Designing a minibinder against a DUF2383 domain-containing protein

The target is a DUF2383 domain-containing protein from Archangiaceae, and the sequence used here may be a single domain of it.

Target sequence: MSRSMFDDLDVSQASAMGAADSRTLRFAAHALTEADLQGLLRYQEAFLAHVEQARPGEPHALTTAHELGLKASGLAVKVVELGNSMLRAYAGQRWTARRLRTRLAELEQQADATAAEKAGRARDELHRIEDLEPLARRYGQEAIDLLNQHEEQLVALHTRMQKALTRA

The site is mostly helical, mixing aromatic and aliphatic side chains with polar and charged ones, including several arginines. The binder is a helical minibinder of 79 residues that meets this surface mainly through its third and fourth helices.

Starting binder sequence: SPVEELQELLNELIEVLKEGKIIGDIDEEKLKKVLEKLQEFSERYMTSFPSRLKIQSGLTKEAKKAFVDYENLSNIYLQ

The two are predicted to dock like this:
């Protein structure tokens, strides 16, 4: 049975100065399990269910949603915090790549020289954004491979989270 | 205050993003500089999810959207 990547969270609390968090580096030493991912998904779904039903601006909605998410996850607080950071980084990068790919297609349909120049820069940026090697170095290739298997779900939850957190 | 400091940094990000309009047009050096400032702020004041949510809830609506932009972009350009 694989160890959870969260089993060795007794890490230094001092962060590397402008580099990867020491907890993140230790986090990458072990593979993310399917069980951990399912707990993180339960967190996000319970969090979103509460916030989406609350009135915009409700003063305790986010705190309550967090508590409900933690309960639904069955995971320790530190595990949820580190796991959510990993999921946000992954889903945010995939979301951004999808948005840029759509914009590139639009630019490629335009005939003018300005659109062609913008398309060239967009292609270069898309190449960088679609490269998951830095995420794999940070979190471990096996974790990224598992997240890739759930990309559509993770991006959909990310989109809902963005909407929920930006409501006035 | 942390909320006011974050608001100012996010206003700077908004200005950088307005210049580019899309990711492919953004001045990467300006973007990296503001993202670095936001990351340093986050590491200082947003060390837990509750602290992050508390500060984030205090932002104007426009700044909340810019904070989402920061989160989507930071791991790409600060690698």
């Amino acid at each position: 049975m694989s160890r959870s990547m969260f089993d060795d969270l007794d890490v230094s609390q001092a962060s590397a100065m402008g580099a990867a968090d020491s907890r993140t580096l230790r986090f990458a030493a072990h593979a993310l399990t399917e069980a951990d991912l399912q707990g993180l998904l339960r967190y996000q779904e319970a969090f979103l269910a509460h916030v989406e039903q609350a009135r915009p601006g409700e003063p305790h909605a986010l705190t309550t949603a967090h508590e409900l998410g933690l309960k639904a996850s069955g995971l320790a607080v530190k595990v949820v915090e580190l796991g959510n950071s990993m999921l946000r980084a992954y889903a945010g990068q995939r979301w951004t790549a999808r948005r840029l790919r759509t914009r590139l297609a639009e630019l490629e349909q335009q005939a003018d020289a300005t659109a062609a120049e913008k398309a060239g820069r967009a292609r270069d940026e898309l190449h960088r954004i679609e490269d998951l090697e830095p995420l794999a170095r940070r979190y471990g290739q096996e974790a990224i491979d598992l997240l890739n298997q759930h990309e559509e779900q993770l991006v959909a939850l990310h989109t809902r989270m963005q909407k929920a957190l930006t409501r006035a | 205050s942390p909320v006011e400091e974050l608001q100012e940094l996010l206003n700077e990000l908004i200005e950088v993003l307005k210049e580019g309009k899309i990711i492919g047009d953004i001045d990467e050096e300006k973007l990296k500089k503001v993202l670095e400032k936001l990351q340093e702020f986050s590491e200082r004041y947003m060390t837990s999810f509750p602290s992050r949510l508390k500060i984030q809830s205090g932002l104007t609506k426009e700044a909340k959207k810019a904070f989402v932009d920061y989160e989507n972009l930071s791991n790409i350009y600060l690698q």

All structures here are computed, and effects on binding are predicted from them rather than measured. Each mutant is made from, and compared with, the best design so far, called the parent. Mutations are always in the binder.

1. I76V shortens an isoleucine in helix 4 that rests against target Q93, T96 and I129. The mutation is expected to hurt, so the parent stays. The binder shifts, and V76 keeps only target I129. Valine is also branched and hydrophobic, but probably cannot fill the space as isoleucine does.

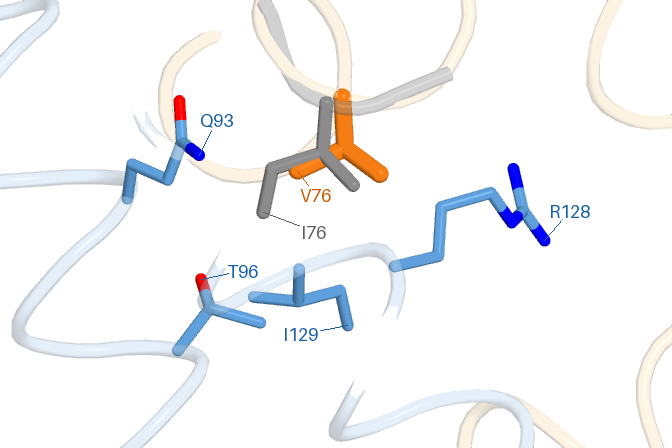
I76V beside target Q93, T96, R128 and I129, with the old side chain gray, the new one orange and target residues blue. Only one of the repeated predictions is pictured each time, with dashes for its possible hydrogen bonds; the text goes by what most predictions agree on, which may be fewer bonds.

2. I76L changes the branching, but not the size, of the same side chain against target Q93, T96 and I129. This too is expected to hurt, and I76 remains. In a shifted pose, L76 meets target E125 and I129 and makes a backbone hydrogen bond with R128. Binder D25 and E28 lose their salt bridges to target R121 and R128, respectively. The position seems to need isoleucine's shape as well as its hydrophobicity.

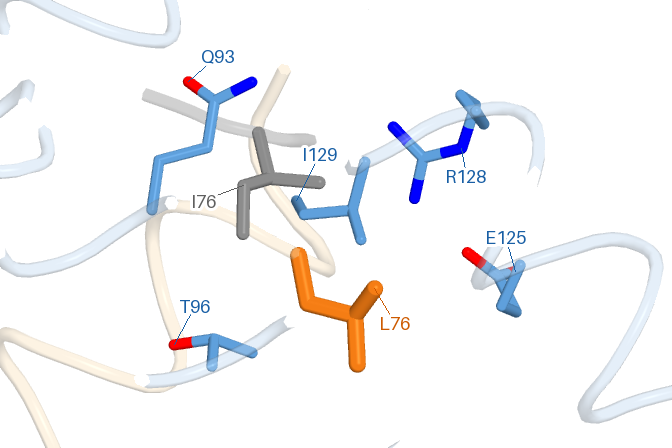
I76L with target Q93, T96, E125, R128 and I129.

3. L53Y replaces a helix 3 leucine that touches target L62. It is expected to help, and the mutant becomes the parent. Y53 keeps that contact and adds target F47 and H66, while the pose adjusts and binder F49 gains target E81 and N84. The broad ring probably covers this partly aromatic patch more fully than leucine can.

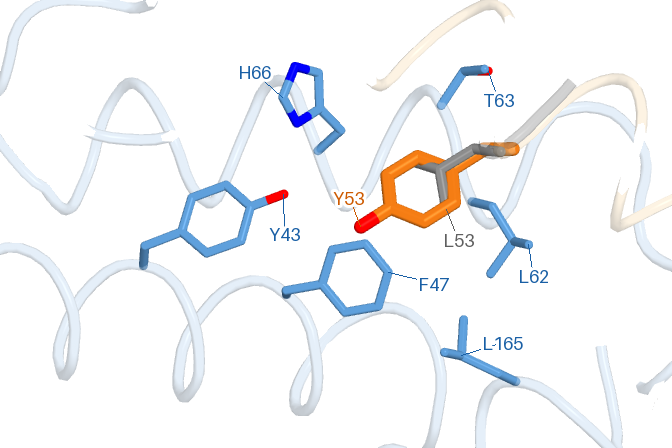
L53Y among target Y43, F47, L62, H66 and L165.

4. T47D/N75D adds negative charge at a loop threonine that grazes target S15 and A16, and at a helix 4 asparagine lying against target A89. The pair is expected to hurt badly and is dropped. D47 only skims target R23 and E81, and D75 has no stable partner. The binder moves, losing the hydrogen bond from its Y77 to target E125, among other contacts. Holding a carboxylate near the interface without a good partner may be costly, but neither mutation can be singled out.

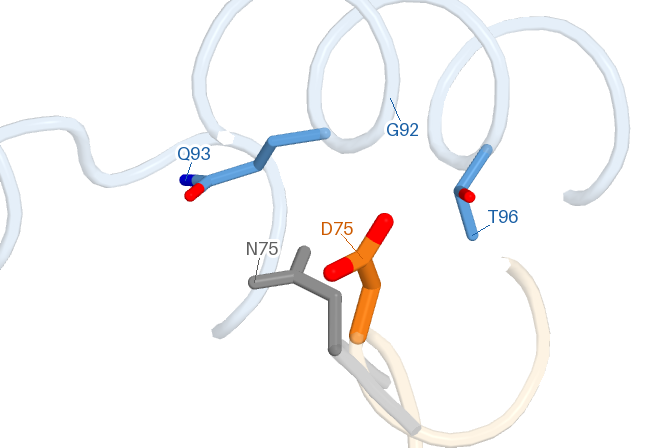
N75D near target G92, Q93 and T96, with the old binder laid onto the new pose.

5. I23A/N75F trims a loop isoleucine that contacts target I129 and enlarges the asparagine beside target A89. Together they are expected to hurt greatly, so neither is kept. F75 lies against target A89 and G92, but A23 loses its hold. The pose changes, and the salt bridge from binder E71 to target R88 breaks. Lost hydrophobic contact in the loop, crowding by the ring, or both could be responsible.

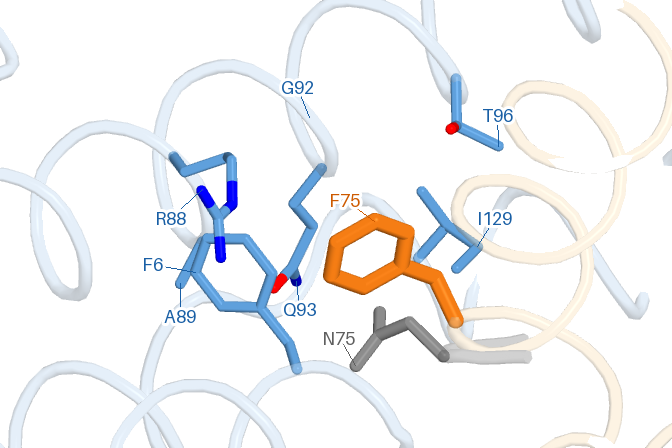
N75F near target R88, A89, G92 and Q93, with the old binder superimposed on the new pose.

6. R44K/F49L changes a helix 2 arginine with no lasting target contact and a helix 3 phenylalanine that touches target Y43, H66, E81 and N84. The combination is expected to help, and both mutations enter the parent. K44 still has no partner. L49 gives up target Y43, keeps the others and makes a backbone hydrogen bond with E81. A smaller, aliphatic side chain may seat helix 3 better, although the shifted pose loses salt bridges to target R88 and R128, and the two mutations are not tested separately.

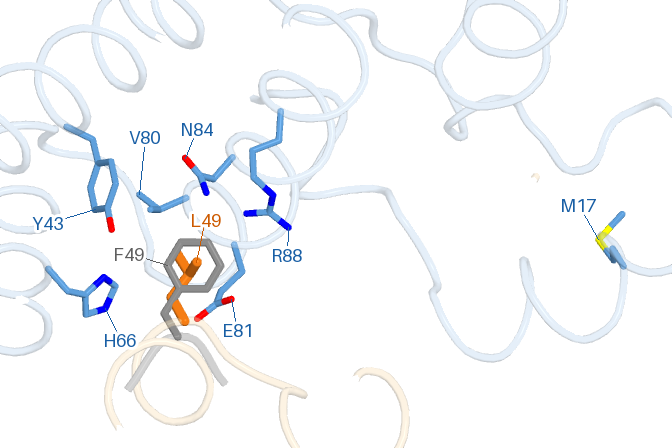
F49L with target Y43, H66, E81 and N84.

7. K64R alters a helix 4 lysine that leans on target A168 and hydrogen bonds to its backbone. Little change in binding is expected, and the parent stands. R64 bonds to the backbone of target R167 instead. Binder E28 regains its salt bridge to target R128, while binder K65 loses target T166. These and other exchanges appear to balance.

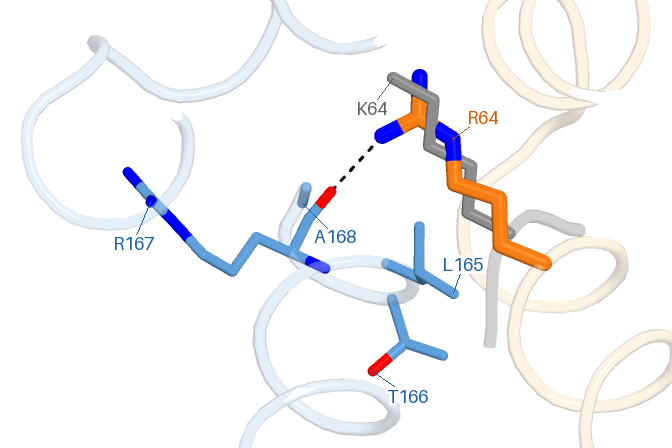
K64R beside target L165, T166, R167 and A168.

8. S51M/K64R again replaces the lysine at target A168, along with a helix 3 serine that does not engage the target. The predicted effect is neutral, so neither is carried forward. M51 finds no partner either, while R64 hydrogen bonds to the backbone of target R167 and A168. Salt bridges to target R88 and R128 return, which shows that added contacts need not improve predicted binding.

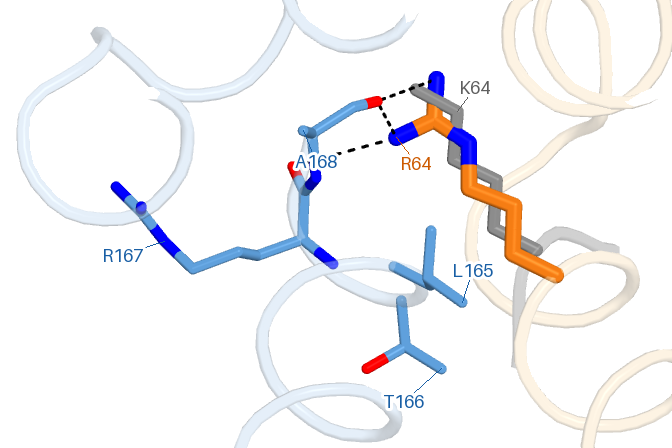
K64R in the S51M/K64R mutant, with target L165 through A168.

9. P50S/Y53M changes two helix 3 residues, the proline against target H66 and the tyrosine against target F47, L62 and H66. The pair is expected to hurt and is set aside. M53 keeps those neighbors and adds target T63, but S50 only brushes target H66 and E81. Rigid rings may fit around that histidine better than a small polar group and a flexible chain, though the blame cannot be divided here.

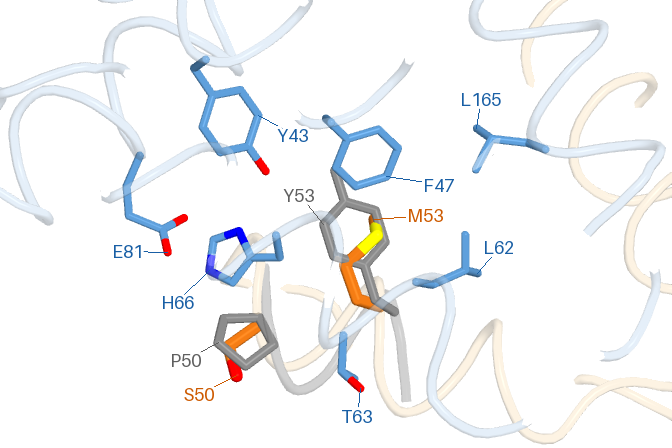
P50S and Y53M with target F47, L62, T63, H66 and E81.

10. P50G removes the proline ring that sits against target H66. On its own, this is expected to hurt, and the parent keeps P50. G50 makes only glancing contact with target T63 and H66, although binder Y53 gains target L165. Proline probably supplies both a contact surface and backbone rigidity near the start of helix 3, and glycine offers neither.

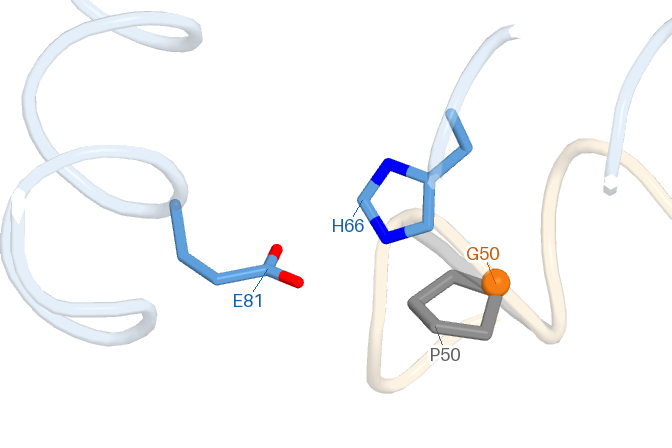
P50G next to target H66 and E81.

11. N75K lengthens an asparagine that, in the present parent, only grazes target A89, G92 and Q93. Binding is expected to stay about the same, and N75 is retained. K75 lies along target G92, Q93 and T96. The extra contact may be offset by the cost of restraining a flexible, positive side chain near an arginine-rich surface.

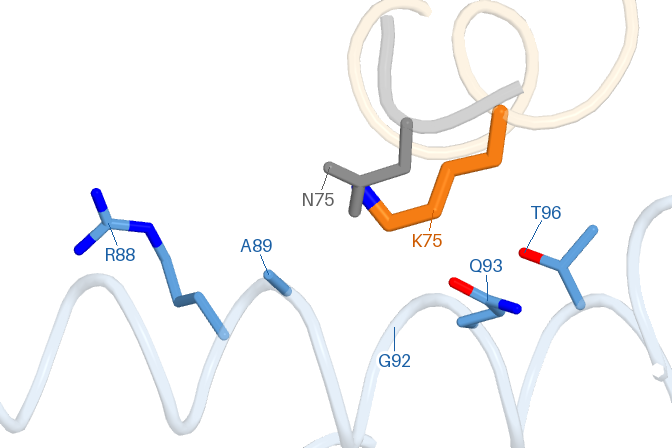
N75K with target R88, A89, G92, Q93 and T96.

12. P50G/N75K replaces both the proline on target H66 and the asparagine loosely facing target A89, G92 and Q93. No real change is expected, and the parent is unaltered. G50 again has little contact, while K75 touches target G92 and T96 and makes a backbone hydrogen bond with R128. Binder E28 gains a salt bridge to target R121. Since P50G alone is expected to hurt, lysine seems to compensate here despite being neutral by itself.

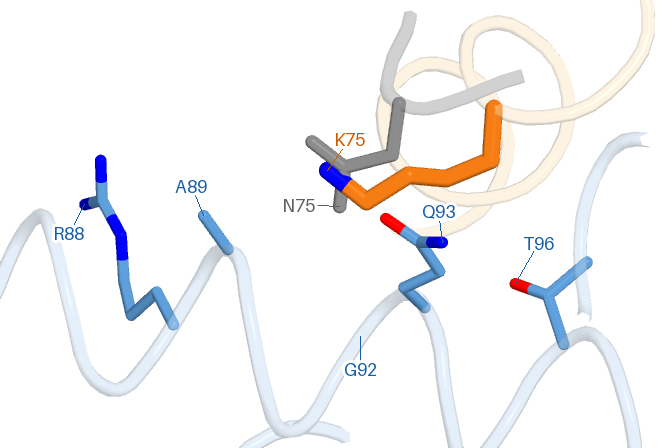
N75K in the P50G/N75K mutant, near target A89, G92, Q93 and T96.

13. L49H puts a polar ring in place of the leucine that contacts target H66, E81 and N84. The swap is expected to hurt, so leucine stays. In a shifted pose, H49 keeps the backbone bond with target E81 and adds hydrogen bonds to E81 and N84, but no longer fits closely against N84. The new bonds probably do not repay the lost fit and the removal of water from histidine.

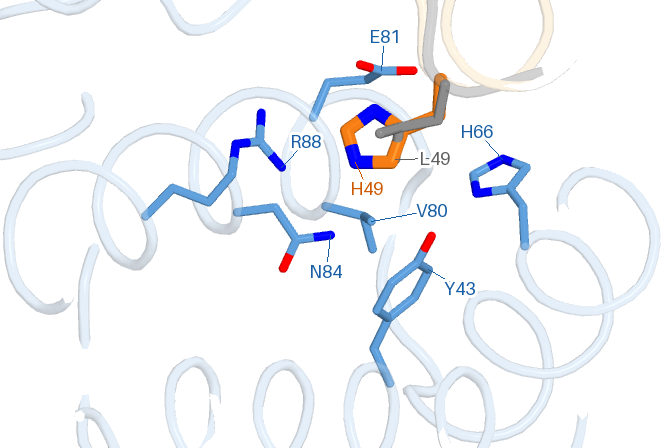
L49H among target Y43, H66, V80, E81 and N84.

14. I22E/K64R changes a loop isoleucine, currently without a stable target contact, and the lysine bonded to the backbone of target A168. The pair is expected to make little difference and is not adopted. E22 remains unpaired, and R64 only skims target L165, T166 and R167. The hydrogen bond from binder position 64 therefore looks dispensable.

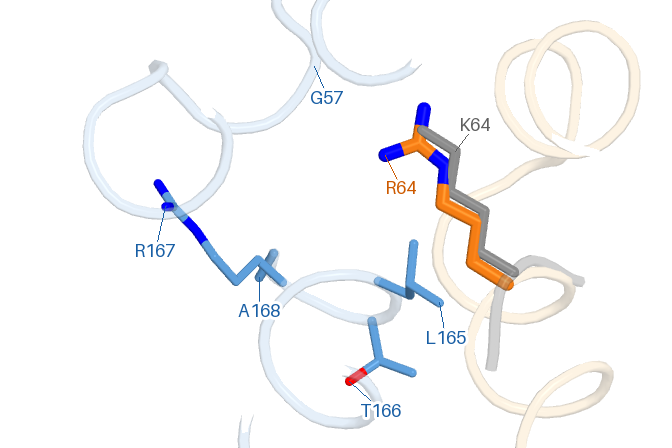
K64R in the I22E/K64R mutant, with target L165, T166, R167 and A168.

15. K54Y/E71K replaces a helix 3 lysine in light contact with target T63 and a helix 4 glutamate in light contact with target R88. These mutations are expected to hurt severely, and both are discarded. Y54 still barely reaches target T63, while K71 brings a positive charge close to target R88. Repulsion is the likeliest cause, although an effect of the tyrosine cannot be excluded.

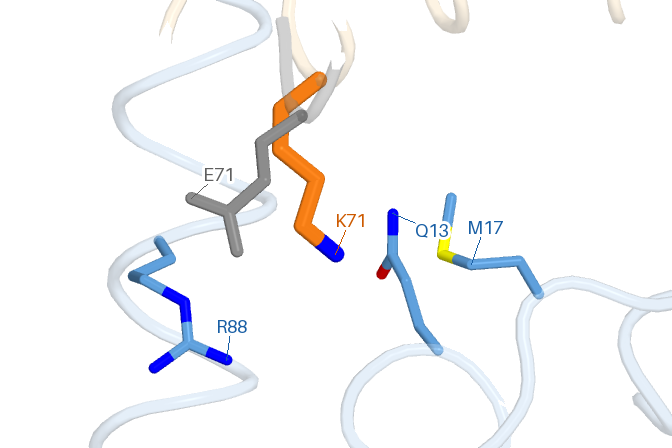
E71K with target Q13, M17 and R88.

16. Q56N shortens a helix 3 glutamine that just brushes target L62 and L165. The mutation is expected to help and passes into the parent. N56 settles against target L62. Farther away, binder I22 and I23 gain target R103 and E125, respectively, and binder E28 pairs with target R128, while binder K64 lets go of target A168. The shorter amide may let the whole binder sit more snugly.

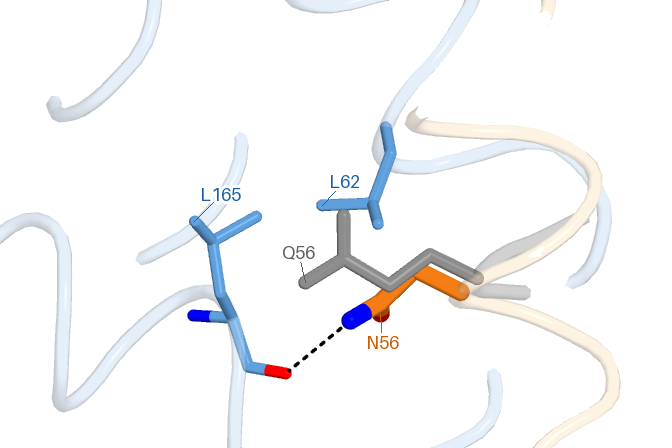
Q56N beside target L62 and L165.

17. L49F/N56Q restores two starting residues, replacing the leucine against target H66, E81 and N84 and the asparagine against target L62. The reversal is expected to hurt a great deal, so the parent holds. F49 regains target Y43, but Q56 makes only faint contact. Binder Y53 loses target L165 and its hydrogen bond to target Y43, and binder R52 no longer rests on target R88. The larger residues may together disturb the seating of helix 3, with F49 perhaps competing with Y53 for the same target tyrosine.

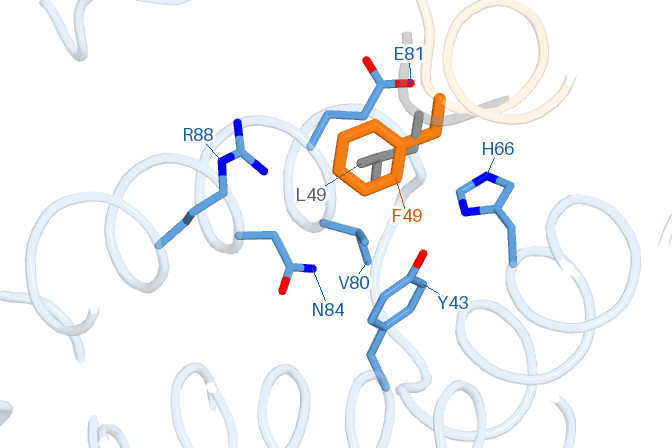
L49F with target Y43, H66, E81, N84 and R88.

The best design is mutant 16, which carries R44K/F49L/L53Y/Q56N. It is predicted to bind far better than the starting design, and its interface is modelled with confidence.

Final binder sequence: SPVEELQELLNELIEVLKEGKIIGDIDEEKLKKVLEKLQEFSEKYMTSLPSRYKINSGLTKEAKKAFVDYENLSNIYLQ

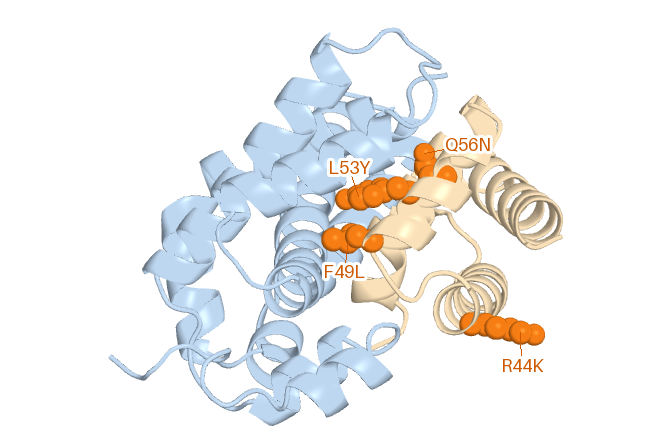
The whole final complex, with the target pale blue, the binder pale orange and the side chains that differ from the start as orange spheres.

On binder helix 3, the predictions favor a close fit to the target patch formed by Y43, F47, L62 and H66. That means an aliphatic leucine at 49, a rigid proline at 50, an aromatic tyrosine at 53 and a short amide at 56. On helix 4 they favor isoleucine at 76, against target Q93, T96 and I129. Polar contacts that were never tested by mutation complete the modelled interface: binder N72 hydrogen bonds to target H158 and Q162, binder Y77 to target E125, and binder D25 and E28 carry negative charge toward target K118, R121 and R128. Binder position 64 accepts lysine or arginine, and 75 accepts asparagine or lysine.

The predictions disfavor valine or leucine at binder position 76, histidine at 49 and, by itself, glycine at 50. Paired mutations also warn, less directly, against positive charge at 71, aspartate or phenylalanine at 75, and trimming binder I23. Overall, they favor side chains of the fitting shape over the mere addition of hydrogen bonds or salt bridges.